Designing a nanobody against the SRCR domain of human M160

The target is an SRCR domain of human scavenger receptor cysteine-rich type 1 protein M160: IRVRGGDTECSGRVEIWHAGSWGTVCDDSWDLAEAEVVCQQLGCGSALAALRDASFGQGTGTIWLDDMRCKGNESFLWDCHAKPWGQSDCGHKEDAGVRCS

The starting nanobody, numbered sequentially rather than by an antibody scheme: QLQLVETGGGLVKPGGSLRLSCVVSGFDFGRLGLAWVRQAPGKELEWVSSILVFTGNTYYEDSVKGRFTISTDNAKNTLYLQMSSLKPEDTAVYYCARALSLPDDFDYWGQGTQVTVSS

This is the structural model for those sequences.
Amino acid sequence: IRVRGGDTECSGRVEIWHAGSWGTVCDDSWDLAEAEVVCQQLGCGSALAALRDASFGQGTGTIWLDDMRCKGNESFLWDCHAKPWGQSDCGHKEDAGVRCS
Amino acid sequence: QLQLVETGGGLVKPGGSLRLSCVVSGFDFGRLGLAWVRQAPGKELEWVSSILVFTGNTYYEDSVKGRFTISTDNAKNTLYLQMSSLKPEDTAVYYCARALSLPDDFDYWGQGTQVTVSS
Repeated sequence: IRVRGGDTECSGRVEIWHAGSWGTVCDDSWDLAEAEVVCQQLGCGSALAALRDASFGQGTGTIWLDDMRCKGNESFLWDCHAKPWGQSDCGHKEDAGVRCS
Repeated sequence: QLQLVETGGGLVKPGGSLRLSCVVSGFDFGRLGLAWVRQAPGKELEWVSSILVFTGNTYYEDSVKGRFTISTDNAKNTLYLQMSSLKPEDTAVYYCARALSLPDDFDYWGQGTQVTVSS
């Protein structure tokens, strides 16, 4: 997992390595609980924002995760409930981002 | 659909206490970031306090720190604001809201409850 396009190493568009390529996460159901899991996984403290609508710019490749539902205490973003890997009707205008503390 | 309903407002003398409640309907209360925001007559909205329910982390605007306490009861899907040492300047309509970012981005709002601090 990584973030891109932000002004710090702890902010940006969320990108996931899966099946040999980097991809993005759709902002459907993207809330502070999901952002918290990302920020903790990155070692970036607590989430301050869950950003939608490609606020950190559009990514490329496959949209790997969609309709995320985290409790907020998962160790990895892919431990949250979601649609199957790569199943999304979103576009990159809907790429999710985070801002961590 | 997320719904928020505030109760507990009223008239209280300066130095008094009041507890506001906000019952939240919708999916999974435990994953929310929630806030209290107030608006005095003729004034702009002012953020008061926030809580990330999933971590329990709390945040306060400087003027209420030490006087107000934000909390939740997750079993009842309820957000609270315990207000003490109330001042006339605390007179406002108090809203609960769902936060997308701290402290200032809110997308769902309650209808508000009036708090009046007057002798």

Every structure and binding outcome here comes from computation, not measurement.

The first round changes binder Asn57 to Arg in CDR2 and Leu102 to Ile in CDR3. Asn57 hydrogen-bonds to target Ser46, and Leu102 makes a backbone hydrogen bond with target Leu48. Is the predicted effect on affinity positive, negative, or null? Strongly positive, and this design becomes the current lead. Arg57 only grazes Ser46, while Ile102 keeps the backbone bond. These contacts do not explain the gain, and this round alone cannot credit either mutation.

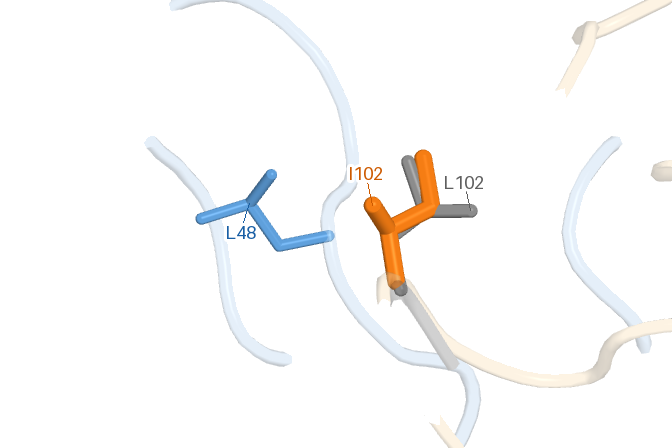
Binder Leu102 to Ile beside target Leu48, with the old side chain gray, the new one orange and the target blue. In every panel, a dashed line is a polar contact in that particular model; some don't hold up in repeat predictions, and the text doesn't count them.

Binder Arg31, in CDR1, forms salt bridges with target Asp31 and Glu34 and hydrogen-bonds to the backbone of Cys70. Binder Phe54, in CDR2, rests against target Leu32, Ala33, Glu36 and Gly72. Does changing Arg31 to Asn and Phe54 to His undermine what the current lead does well? Yes, predicted binding falls sharply. No reliable bound arrangement emerges, so the new contacts are unknown, though lost charge and hydrophobic surface could both matter.

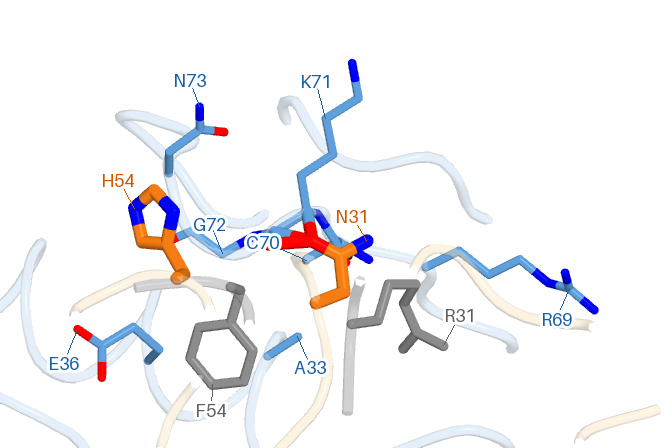
Binder Arg31 to Asn and Phe54 to His, near target Ala33, Glu36, Arg69 and Cys70.

What is the verdict on binder Arg31 to Met alone, at the position that pairs with target Asp31 and Glu34? Unfavorable: weaker predicted binding. Met31 leans on target Lys71, and binder Asp28 loses its salt bridge to target Arg69. A neutral side chain probably cannot replace the charge pairing, even though binder Arg57 gains a bridge to target Glu36.

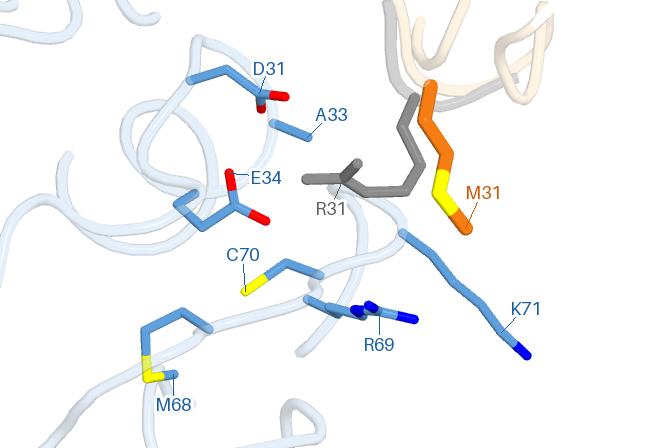
Binder Arg31 to Met, near target Asp31, Glu34 and Lys71.

Binder Ile102 bonds through its backbone to target Leu48. What does returning Ile102 to Leu do to the modelled strength of the complex? It weakens it greatly. The backbone bond survives, but salt bridges from binder Asp28 to target Arg69 and from binder Arg98 to target Asp31 disappear. With Arg57 still present, this isolates the value of isoleucine, whose branch near the backbone may steady CDR3 against the target strand.

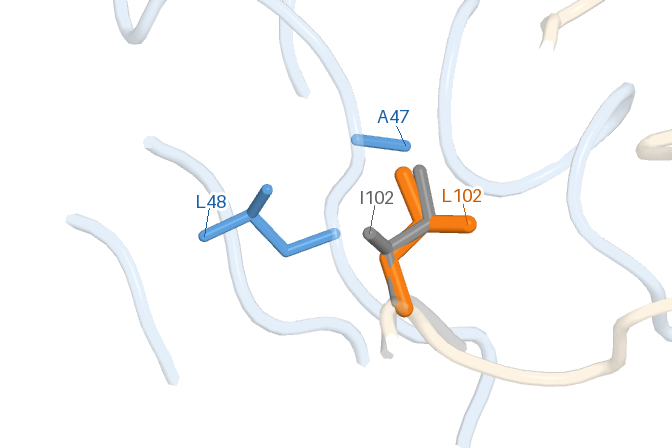
Binder Ile102 to Leu, beside target Ala47 and Leu48.

Does binder Ile102 to Trp, at that same contact with target Leu48, enhance binding? No, it greatly reduces predicted binding, and the nanobody cannot be placed with confidence. The bulky ring may not fit, and like leucine, tryptophan lacks isoleucine's early branch.

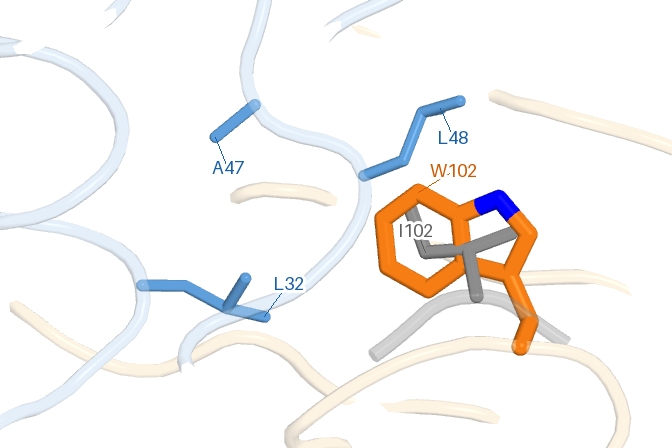
Binder Ile102 to Trp, near target Leu32, Ala47 and Leu48.

Binder Leu100, in CDR3, lies against target Asp31 and Arg52 and shares a backbone hydrogen bond with Ala50. Does Leu100 to Tyr hurt binding? No, predicted binding is essentially unchanged, and the current lead stays. Tyr100 keeps those contacts and reaches target Trp30. Binder Asp105 gains a salt bridge to target Arg52 while binder Asp28 loses its own, so gains and losses may cancel.

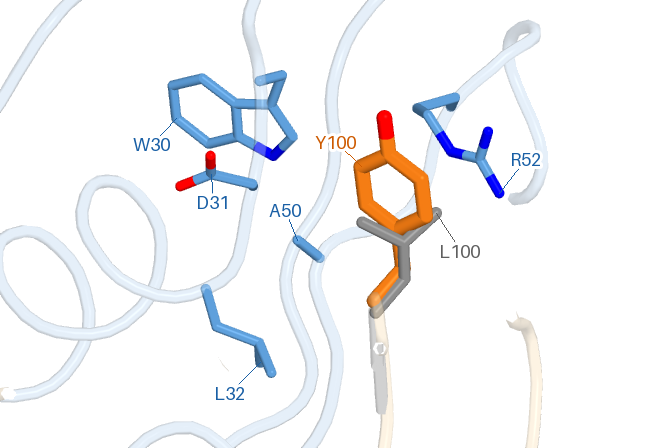
Binder Leu100 to Tyr, near target Trp30, Asp31, Ala50 and Arg52.

Binder Pro103, in CDR3, has no lasting contact with the target. Is the effect of Pro103 to Glu on computed affinity positive, negative, or null? Positive, and Glu103 joins the current lead. It makes no lasting contact either, but binder Ser101 now hydrogen-bonds to the backbone of target Leu48, and binder Ile102 settles against that residue. Removing the rigid proline may let the loop fit the strand more closely.

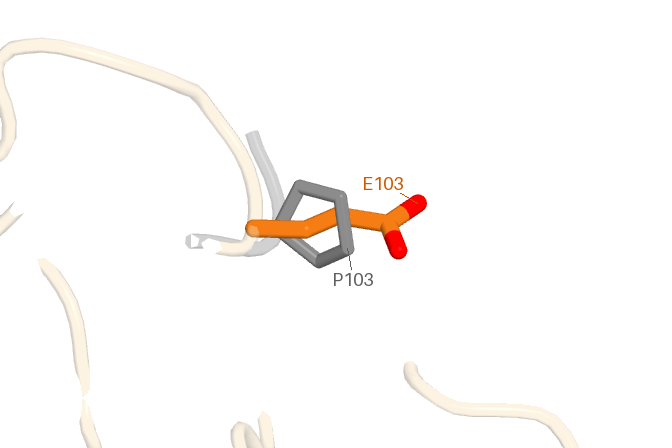
Binder Pro103 to Glu, with no target residue near enough to draw.

Binder Arg31 still holds target Asp31, Glu34 and the Cys70 backbone. Does Arg31 to Tyr undermine the current lead? Yes, severely, in the prediction. The ring lies along target Arg69, Cys70 and Lys71, the salt bridges are gone, and binder Ser101 loses its new hydrogen bond. Aromatic packing seems a poor substitute for positive charge here.

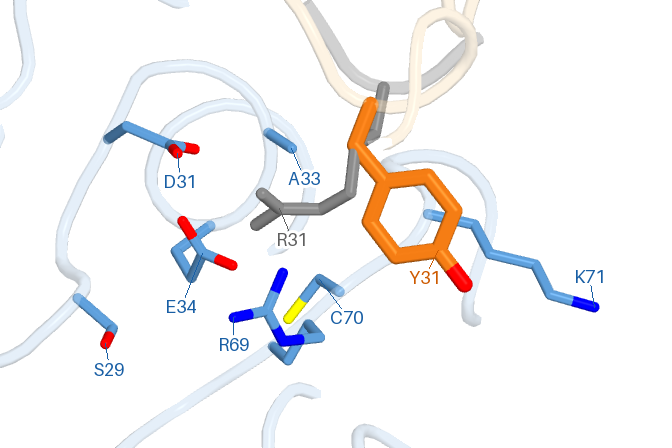
Binder Arg31 to Tyr, near target Asp31, Glu34, Arg69, Cys70 and Lys71.

Binder Ser101 touches target Ala49 as well as bonding to the Leu48 backbone. What is the verdict on Ser101 to Val? Unfavorable: binding is expected to weaken. Val101 still meets Ala49, but the hydrogen bond is lost, as is the bridge from binder Arg31 to target Asp31. The missing hydroxyl is a likely cause.

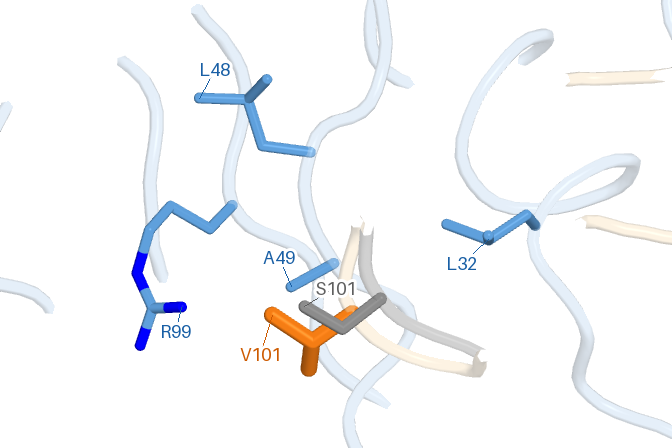
Binder Ser101 to Val, near target Leu48 and Ala49.

In the current lead, binder Arg57 forms a salt bridge with target Glu36 and hydrogen-bonds to Ser46, while binder Ser101 bonds to target Leu48. What does Arg57 to His, together with Ser101 to Val, do to the complex? It is predicted to weaken it. His57 keeps the Ser46 bond without the salt bridge, and Val101 touches only target Ala49. Valine alone is already unfavorable, so histidine's share is unclear.

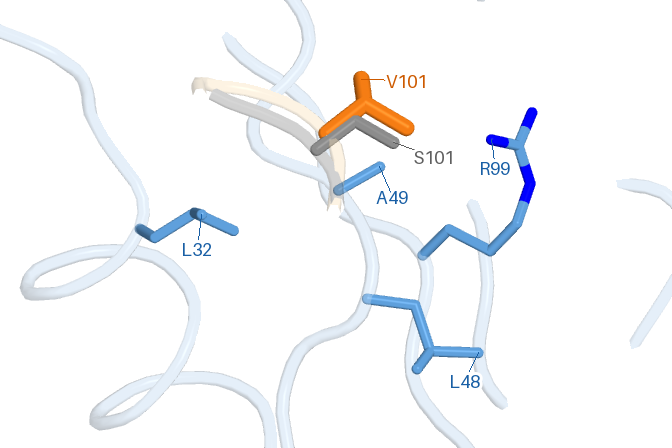
Binder Ser101 to Val, one of this round's mutations, near target Leu32, Leu48, Ala49 and Arg99.

Binder Leu52, in CDR2, sits against target Leu32. Does Leu52 to Asn enhance binding? No, it reduces modelled binding. Asn52 merely brushes target Leu32 and Glu36, binder Phe54 loses touch with Leu32, and binder Arg98 loses its bridge to target Asp31. A polar amide probably covers the hydrophobic Leu32 poorly.

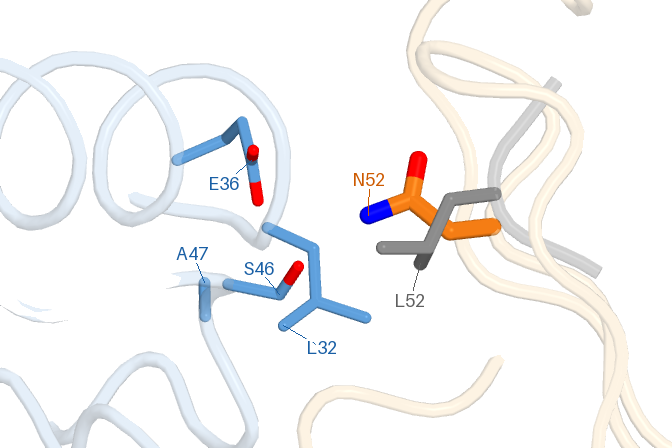
Binder Leu52 to Asn, near target Leu32 and Glu36.

Binder Phe54 spans target Leu32, Ala33, Glu36 and Gly72, whereas binder Glu103 has no steady partner. Does changing Phe54 to Val and Glu103 to Ile hurt binding? Yes, predicted binding suffers. Val54 reaches only Gly72, Ile103 finds no steady partner, and binder Leu52 shifts from target Leu32 to Glu36. Valine may be too small to cover the helix, but the two mutations cannot be separated.

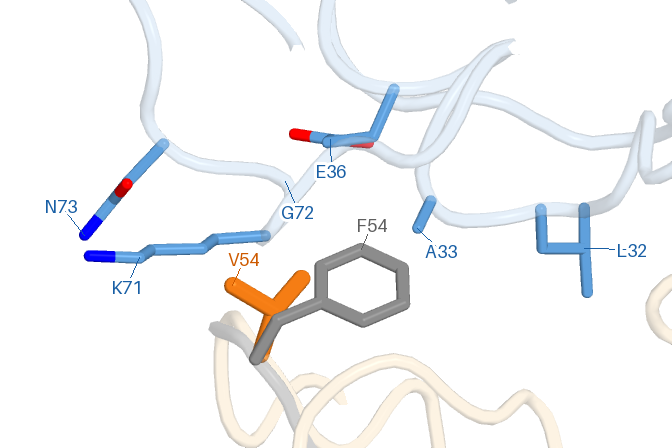
Binder Phe54 to Val, near target Leu32, Ala33, Glu36 and Gly72.

The next round changes binder Arg31 to Met and Phe54 to Met, replacing the partner of target Asp31 and Glu34 and the ring over the helix. Is the predicted effect on affinity positive, negative, or null? Strongly negative. Met31 touches only target Arg69, Met54 meets target Leu32, Ala33 and Lys71, and binder Arg98 loses its bridge to Asp31. Lost charge pairing probably contributes, though methionine at 54 is not tested alone.

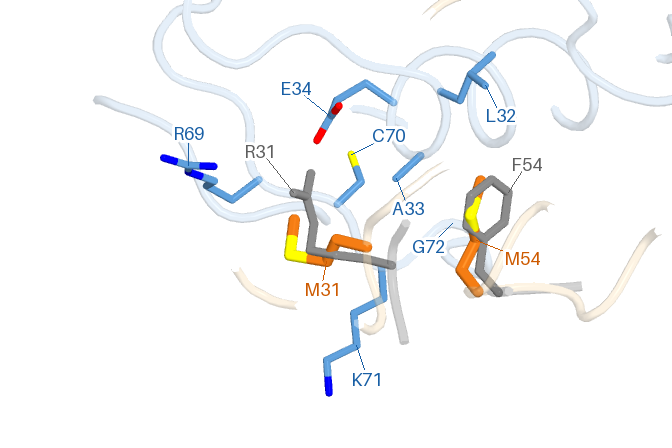
Binder Arg31 to Met and Phe54 to Met, near target Leu32, Ala33, Glu34, Arg69 and Lys71.

Binder Arg31 and Arg98 both form salt bridges with target Asp31. Does changing Arg31 to Tyr and Arg98 to Tyr undermine the current lead? Yes, computed binding is far weaker, with no dependable picture of the complex. Removing both positive partners of Asp31 is a plausible reason, but Tyr31 alone is very costly, so the role of Arg98 stays uncertain.

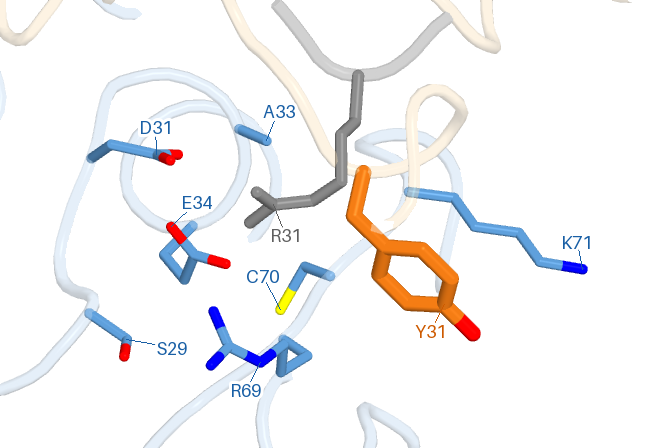
Binder Arg31 to Tyr, one of this round's mutations, near target Asp31, Glu34 and Arg69.

Does binder Ser101 to Tyr, where serine meets target Leu48 and Ala49, enhance binding? No, predicted binding drops steeply, and the nanobody's placement becomes uncertain. Tyrosine has a hydroxyl too, but its large ring probably holds it too far out and crowds the strand.

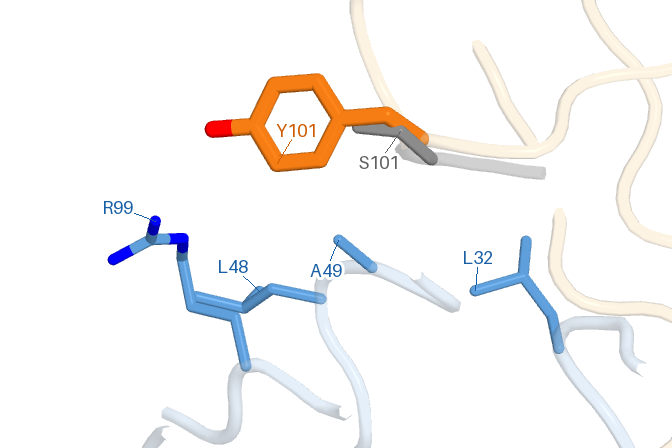
Binder Ser101 to Tyr, near target Leu48, Ala49 and Arg99.

Binder Gly30, in CDR1, only skims target Lys71. What does Gly30 to Trp do to the predicted strength of the complex? Nothing notable, so glycine stays. Trp30 rests on Lys71, while binder Arg31 stops packing against target Arg69. The added contact may simply offset the lost one.

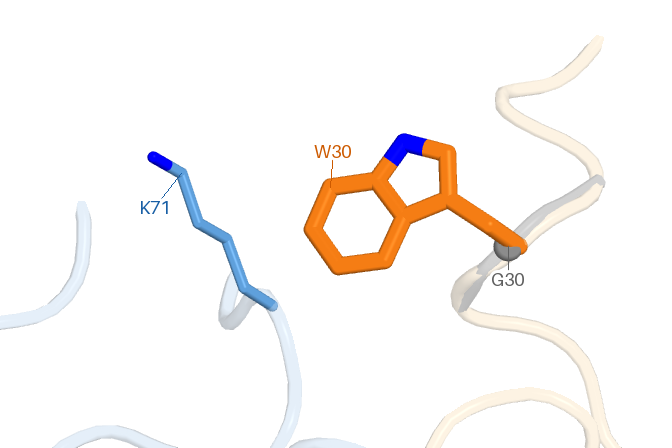
Binder Gly30 to Trp, beside target Lys71.

Binder Thr55, in CDR2, presses against target Glu36. Does Thr55 to Ser enhance binding? Yes, slightly, according to the prediction, and Ser55 is kept. It has no persistent target contact, so the contacts do not explain this small gain.

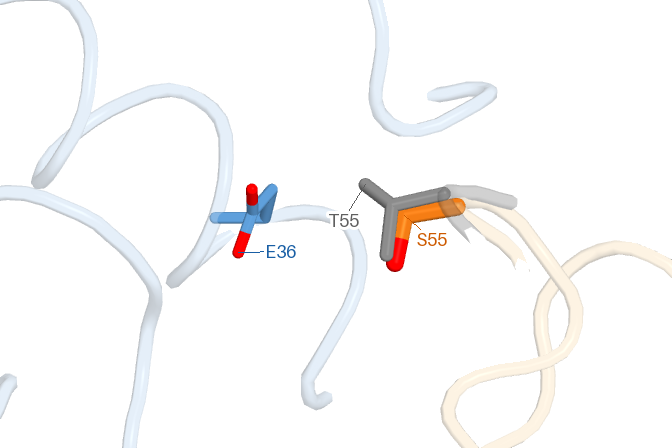
Binder Thr55 to Ser, beside target Glu36.

The best design overall carries Thr55 to Ser, Asn57 to Arg, Leu102 to Ile and Pro103 to Glu. Its interface is modelled with confidence, and it is predicted to bind far better than the start.

Its sequence: QLQLVETGGGLVKPGGSLRLSCVVSGFDFGRLGLAWVRQAPGKELEWVSSILVFSGRTYYEDSVKGRFTISTDNAKNTLYLQMSSLKPEDTAVYYCARALSIEDDFDYWGQGTQVTVSS

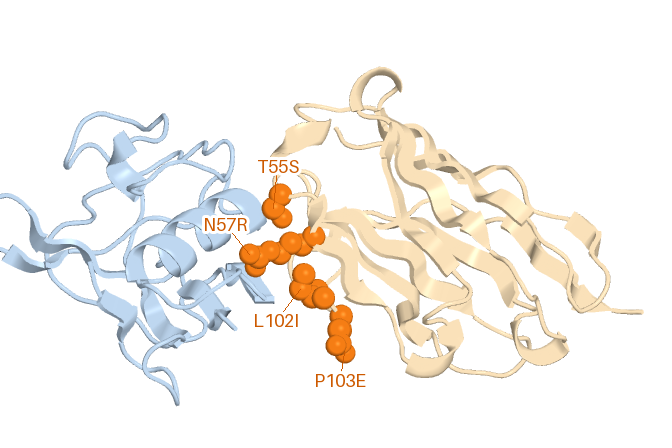
The whole final complex, with the target pale blue, the binder pale orange and the side chains that differ from the start as orange spheres.

Against this target, the predictions favor positive charge facing target Asp31 and Glu34. Binder Arg31 supplies it despite the nearby target Arg69, which pairs with binder Asp28, and binder Arg98 also reaches Asp31. They favor hydrophobic cover for the helix around target Leu32 and Ala33, provided by binder Leu52 and Phe54, although Phe54 is only ever changed alongside another residue. Binder Arg57 hydrogen-bonds to target Ser46, but its separate value is unknown.

Along the target strand from Leu48 to Ala50, the predictions favor backbone pairing with CDR3, with a small hydrogen-bonding serine at binder position 101 and isoleucine at 102. Glutamate does better than proline at 103, apparently indirectly. Binder position 100 accepts leucine or tyrosine, 30 accepts glycine or tryptophan, and 55 slightly prefers serine to threonine. The predictions argue against neutral replacements at binder position 31, a polar amide at 52, valine or tyrosine at 101, and leucine or tryptophan at 102.